Student: The target is the sulfur carrier protein ThiS from a Bacteroidales bacterium: MTIYLNNEPIKLEKSIFLSDFLKQKNISTQGIAIAIDQTIIPRTQWEETLLMPDQKILIIHAVTGG

The starting minibinder is: SLFASAGVRFLQRRYAKLIREAAETGDYEELQKLAKKLPDELASKLIEVIMIIDMREEMDKEDYEAKVEEKKEEFLEAIAEYYQ

A model of the two together, with the target as the first chain:
Amino acid sequence: MTIYLNNEPIKLEKSIFLSDFLKQKNISTQGIAIAIDQTIIPRTQWEETLLMPDQKILIIHAVTGG
Amino acid sequence: SLFASAGVRFLQRRYAKLIREAAETGDYEELQKLAKKLPDELASKLIEVIMIIDMREEMDKEDYEAKVEEKKEEFLEAIAEYYQ
């Protein structure tokens, strides 16, 4: 299956939770916000949000401005 | 911009007010609903504003306010460019 992170395709063998995806990519969870398909995913939902095929994930960092 | 119409300026002021209110309360529910009705180009910029508001309690107040203002101006500018 394929998802998109900041417009770059990423292949996954199966659906995984958003929290597990962040771990696999070594993405720090501090100071970030995440949207999937233009819907904000509050951090309290990251462990229960299952990534689905063709989803568009946007991650921004508070410090980088964008 | 010198080319923004009166209708575009009213739209910009309406969104600026909504963004200010959401930034002060942390409640971005109305902005989220509006983003789903916008063209993708504008929706993407509004979502960036909402993402900063979502981090409200994790940021220093001065940094938060500056970042909200920065992303708000980018969104308002996109409105003017889209409807010019």

All structures and binding effects here are computed, not measured.

In the first step, does the binder mutation I50L leave the target bound more firmly?

Tutor: Yes, far more firmly in the prediction, so it enters the parent sequence, our best design so far. In helix 3, isoleucine rests against target I40, whereas leucine hardly reaches it. The contacts don't explain the gain; perhaps leucine fits the binder's own helices better.

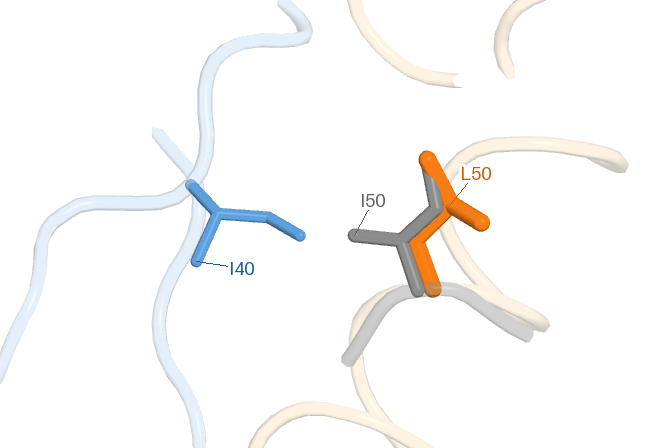
Binder mutation I50L beside target I40, with the old side chain gray, the new one orange and the target blue. These views use one predicted model apiece and draw its polar contacts as dashes; the text follows the consensus of the predictions, so the two can differ.

Student: With K36H, does the binder become less sticky?

Tutor: No, it is predicted to be stickier, and H36 is carried forward. In helix 2, lysine only grazes target T39. Histidine hydrogen-bonds to T39 and the backbone of target Q38, and leans against Q38. Its compact polar ring seems to suit this loop.

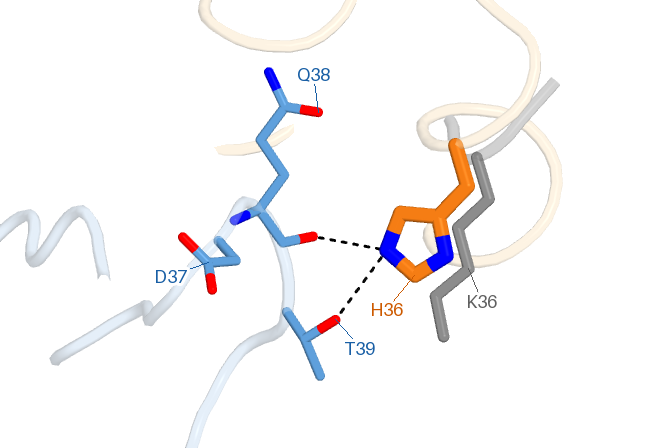
K36H beside target D37, Q38 and T39.

Student: Would you keep Y28R or drop it?

Tutor: Drop it; predicted binding suffers badly. The binder's loop tyrosine lies against target I40, which arginine scarcely meets, and binder Q32 and H36 lose their hydrogen bonds to the target backbone. The ring may steady this whole region.

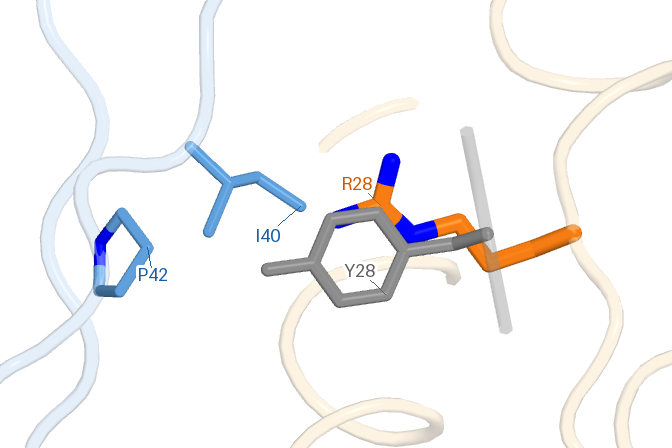
Y28R beside target I40 and P42.

Student: Is Y28V with M51A predicted to improve on the parent sequence?

Tutor: No, it is a large predicted setback. Valine loses contact with target I40. In helix 3, methionine spans target A33, I34, A35, I40, L58, I59 and I60, while alanine reaches only I60. That probably uncovers a hydrophobic patch, though either mutation could be responsible.

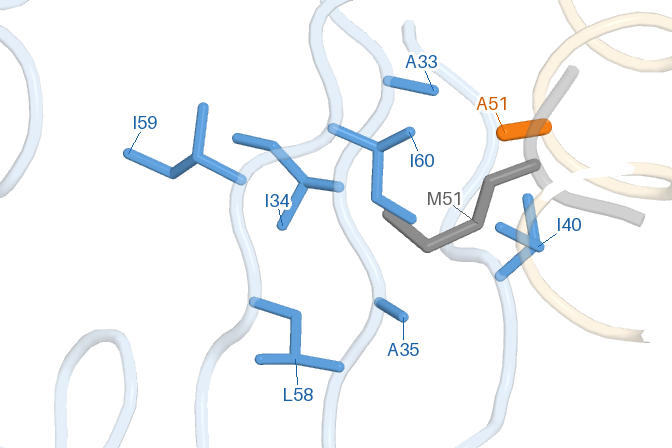
M51A beside target A33, I34, A35, I40, L58, I59 and I60.

Student: Were the binder to carry H36S and M55F, how would it fare?

Tutor: Likely far worse than the parent sequence, by the prediction. Serine loses histidine's hold on target Q38 and T39. In helix 3, phenylalanine keeps target A62 but trades I32 and A33 for G31 and V63. Lost hydrogen bonds and an awkward ring could both contribute.

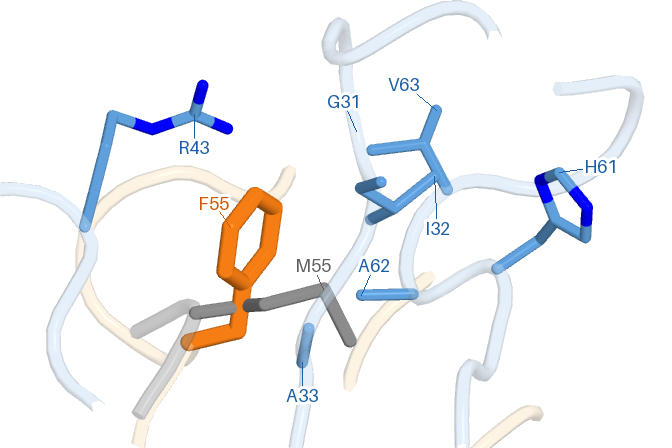
M55F beside target G31, I32, A33, A62 and V63.

Student: Does Y28L hold the target more firmly than the parent sequence does?

Tutor: No, less firmly in the model. Leucine is hydrophobic, yet only brushes target I40. Greasiness alone apparently cannot replace tyrosine's reach and flat face.

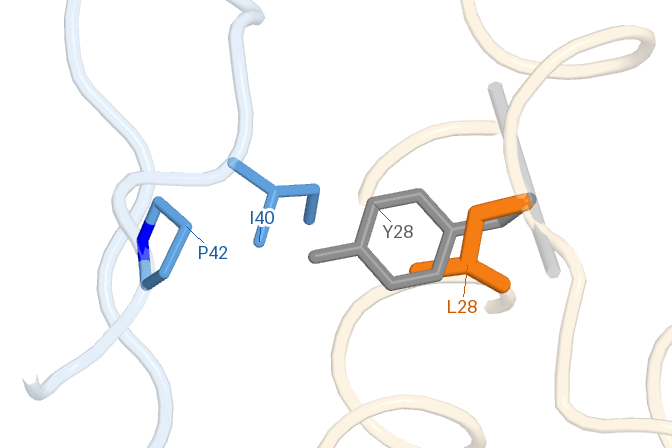
Y28L beside target I40 and P42.

Student: Does L50F make the binder less sticky?

Tutor: Yes, it is predicted to be much less sticky. Neither side chain does more than graze target I40, but binder Y28 loses its contact there and binder Q32 its backbone hydrogen bond. The larger ring may displace those parts of the binder.

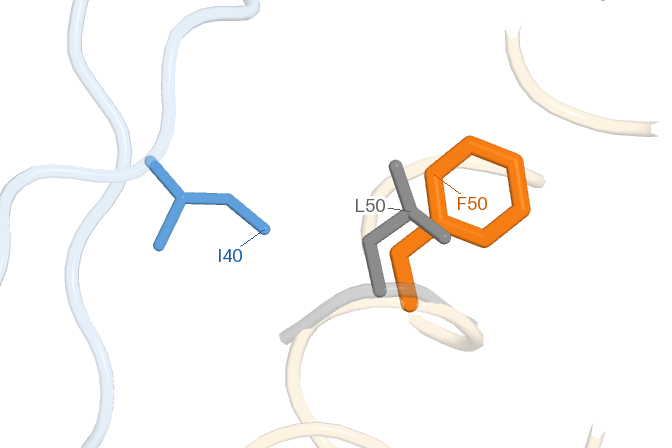
L50F beside target I40.

Student: Is Q32Y one to keep or drop?

Tutor: Drop it; modelled binding suffers. In helix 2, tyrosine retains glutamine's hydrogen bond to the backbone of target I40, but leans on I40 instead of T39. Binder H36 also loses its bond to target T39, so the extra bulk may disturb the fit along this loop.

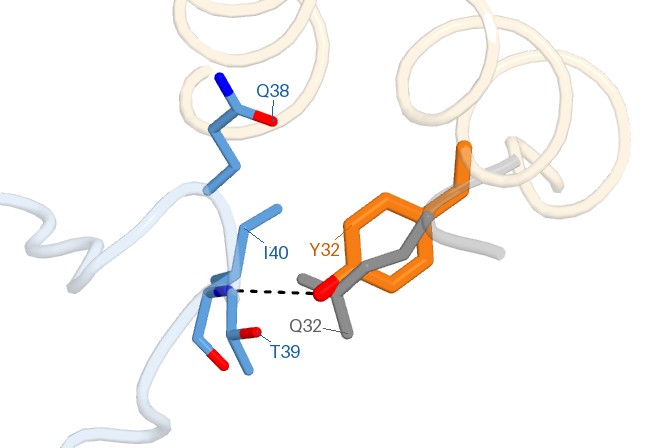
Q32Y beside target Q38, T39 and I40.

Student: Is L50T expected to be an improvement?

Tutor: No, it is computed to be far worse. Threonine, like leucine, hardly meets target I40, so the contacts offer no explanation. A small, polar, beta-branched residue may support helix 3 poorly.

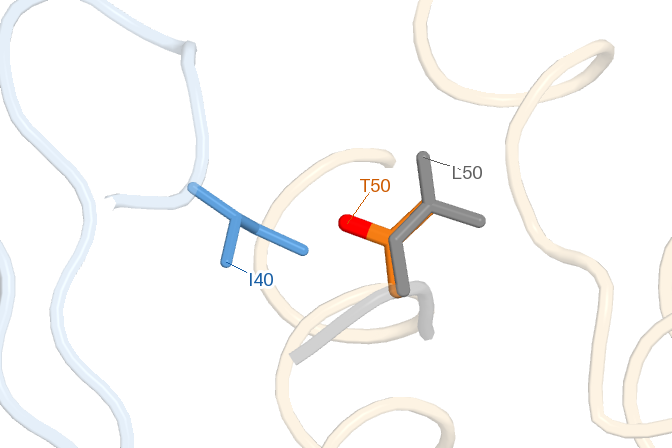
L50T beside target I40.

Student: How would the binder fare with S44Q, M55L and E58M in one step?

Tutor: It is predicted to fare better, and all three helix 3 mutations join the parent sequence. Serine merely skims target Q38, whereas glutamine rests on target L58. Leucine keeps methionine's contacts with target I32, A33 and A62 and adds G31 and I60. Binder position 58 exchanges a salt bridge with target R43 for contact with G31. Broader coverage may explain the gain, but no single mutation can take the credit.

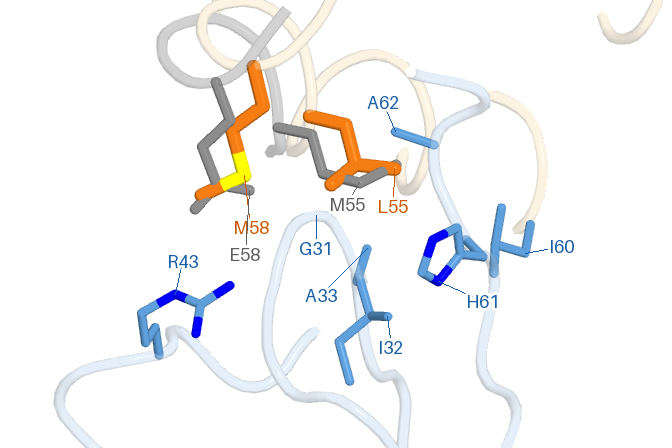
M55L and E58M beside target G31, I32, A33, R43, I60 and A62.

Student: Do I47M and M58E together leave the target bound more firmly?

Tutor: Yes, more firmly in the prediction, and both are carried forward. In helix 3, isoleucine meets only target Q38, while the longer, flexible methionine also covers T39 and I40. The restored glutamate hydrogen-bonds to the backbone of target G31, where methionine simply rests. Either change could be helping.

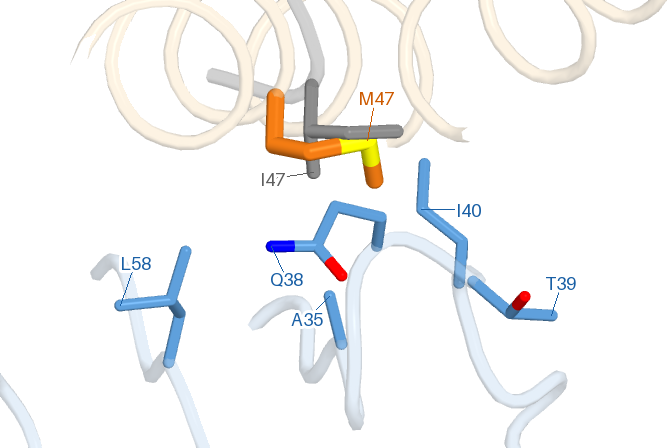
I47M beside target Q38, T39 and I40.

Student: With L50H, does the binder lose stickiness?

Tutor: Yes, a great deal in the model. Histidine has as little contact with target I40 as leucine, but binder Y28 and Q32 lose their hold on the target loop. As with phenylalanine, a ring here seems to do indirect harm.

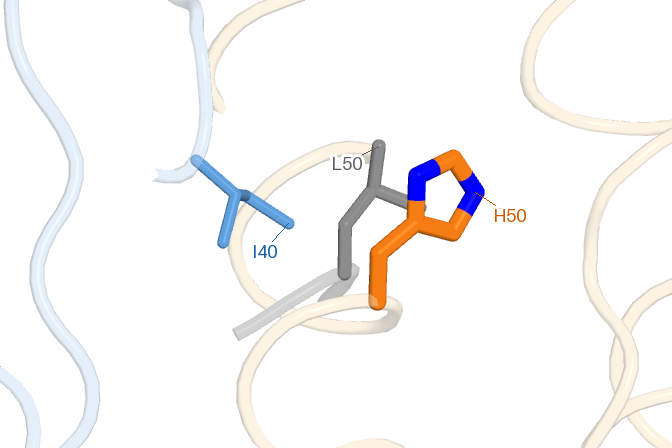
L50H beside target I40.

Student: Would you keep or drop E48Y?

Tutor: Either way; predicted binding hardly shifts, so the parent sequence stays. In helix 3, glutamate lies against target I60, and tyrosine adds target L58. Extra contact does not always bring a gain.

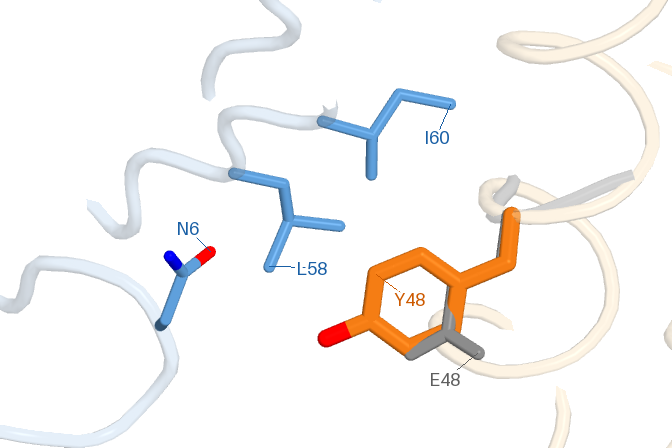
E48Y beside target N6, L58 and I60.

Student: Is a step combining E48Q, L50K and E58Y an improvement?

Tutor: No, it is predicted to be far worse. The old residues meet target I60, skim I40 and bond to the G31 backbone, respectively, but the variant cannot be placed reliably, so its contacts are unknown. A charge at binder position 50 is a plausible cause, though it is not isolated.

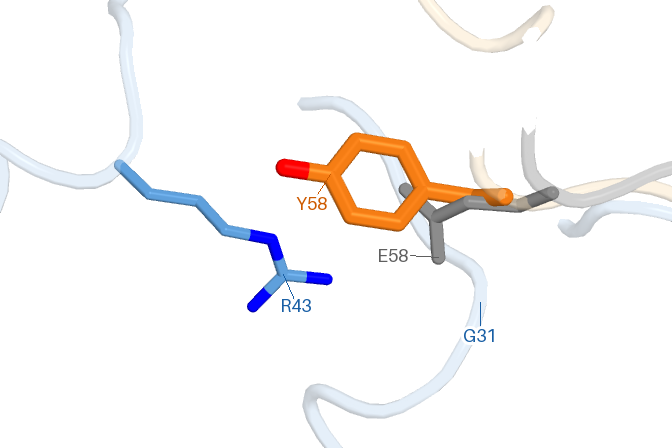
E58Y beside target G31 and R43.

Student: Were the binder to carry A35G, Q44L and L50I, how would it compare?

Tutor: Much worse, the prediction suggests. Glycine in helix 2 gives up most of alanine's contact with target Q38. Leucine at binder position 44 still meets target L58 but cannot make glutamine's hydrogen bond to target N7. Isoleucine regains contact with target I40, yet reverses the favorable first step. All three may contribute.

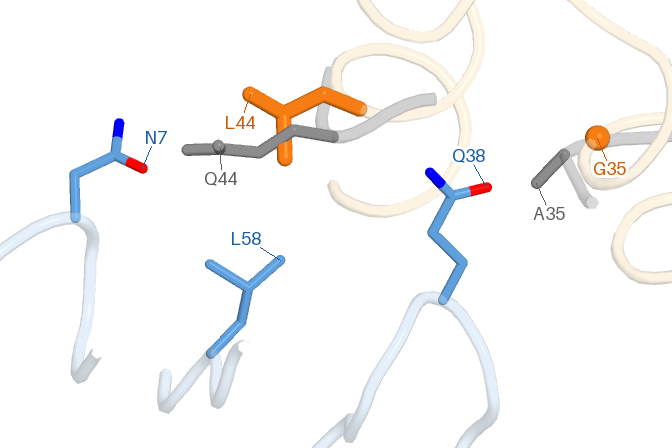
Q44L and A35G beside target N7, Q38 and L58.

Student: Does E48D give a firmer hold than the parent sequence?

Tutor: No, the computed hold is far weaker. Glutamate rests on target I60, while aspartate only brushes L58 and I60. The charge is unchanged, so shorter reach or aspartate's poorer fit in helices may be the cause.

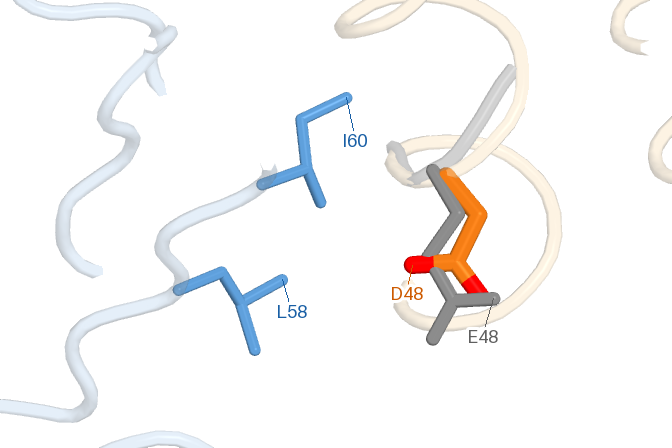
E48D beside target L58 and I60.

Student: With D40E, M51W and E58A, does the binder become less sticky?

Tutor: Yes, far less sticky in the prediction, which finds no dependable bound arrangement. In the parent sequence, helix 3 uses D40 for a salt bridge with target K56, M51 to cover the hydrophobic patch and E58 to bond to target G31. Tryptophan may be too bulky, but the three effects cannot be separated.

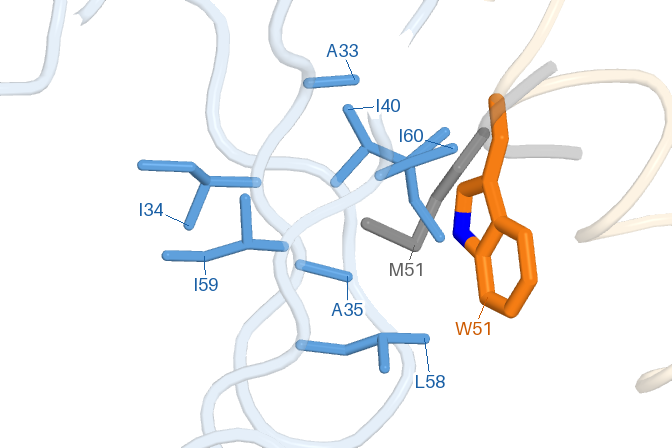
M51W beside target A33, I34, A35, I40, L58, I59 and I60.

Student: Which design is best overall?

Tutor: The one carrying K36H, S44Q, I47M, I50L and M55L, which is predicted to bind far better than the starting design: SLFASAGVRFLQRRYAKLIREAAETGDYEELQKLAHKLPDELAQKLMEVLMIIDLREEMDKEDYEAKVEEKKEEFLEAIAEYYQ

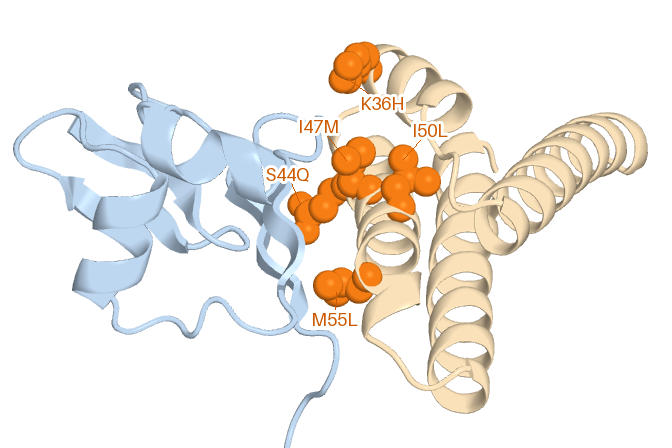
The final complex, with the target pale blue, the binder pale orange and side chains that differ from the start as orange spheres.

Student: What does this target want from a binder?

Tutor: The predictions favor flexible or medium-sized hydrophobic side chains over the target's strands, around A33, A35, L58 and I60. Binder M51 and L55 supply these, flanked by a residue at 48 long enough to reach target I60, either glutamate or tyrosine. Along the target's Q38 to I40 loop, they favor hydrogen bonds from binder Q32 and H36, with cover from binder Y28 and M47. Binder D40, Q44 and E58 add polar links to target K56, N7 and G31, though none is tested alone.

Binder position 50 does best with leucine, despite little target contact. There, the predictions argue against rings and beta-branched residues. They also disfavor arginine or leucine at binder position 28, tyrosine at 32 and aspartate at 48. Shrinking or enlarging binder M51, or placing a ring at 55, also looks risky, although that evidence comes only from combined mutations.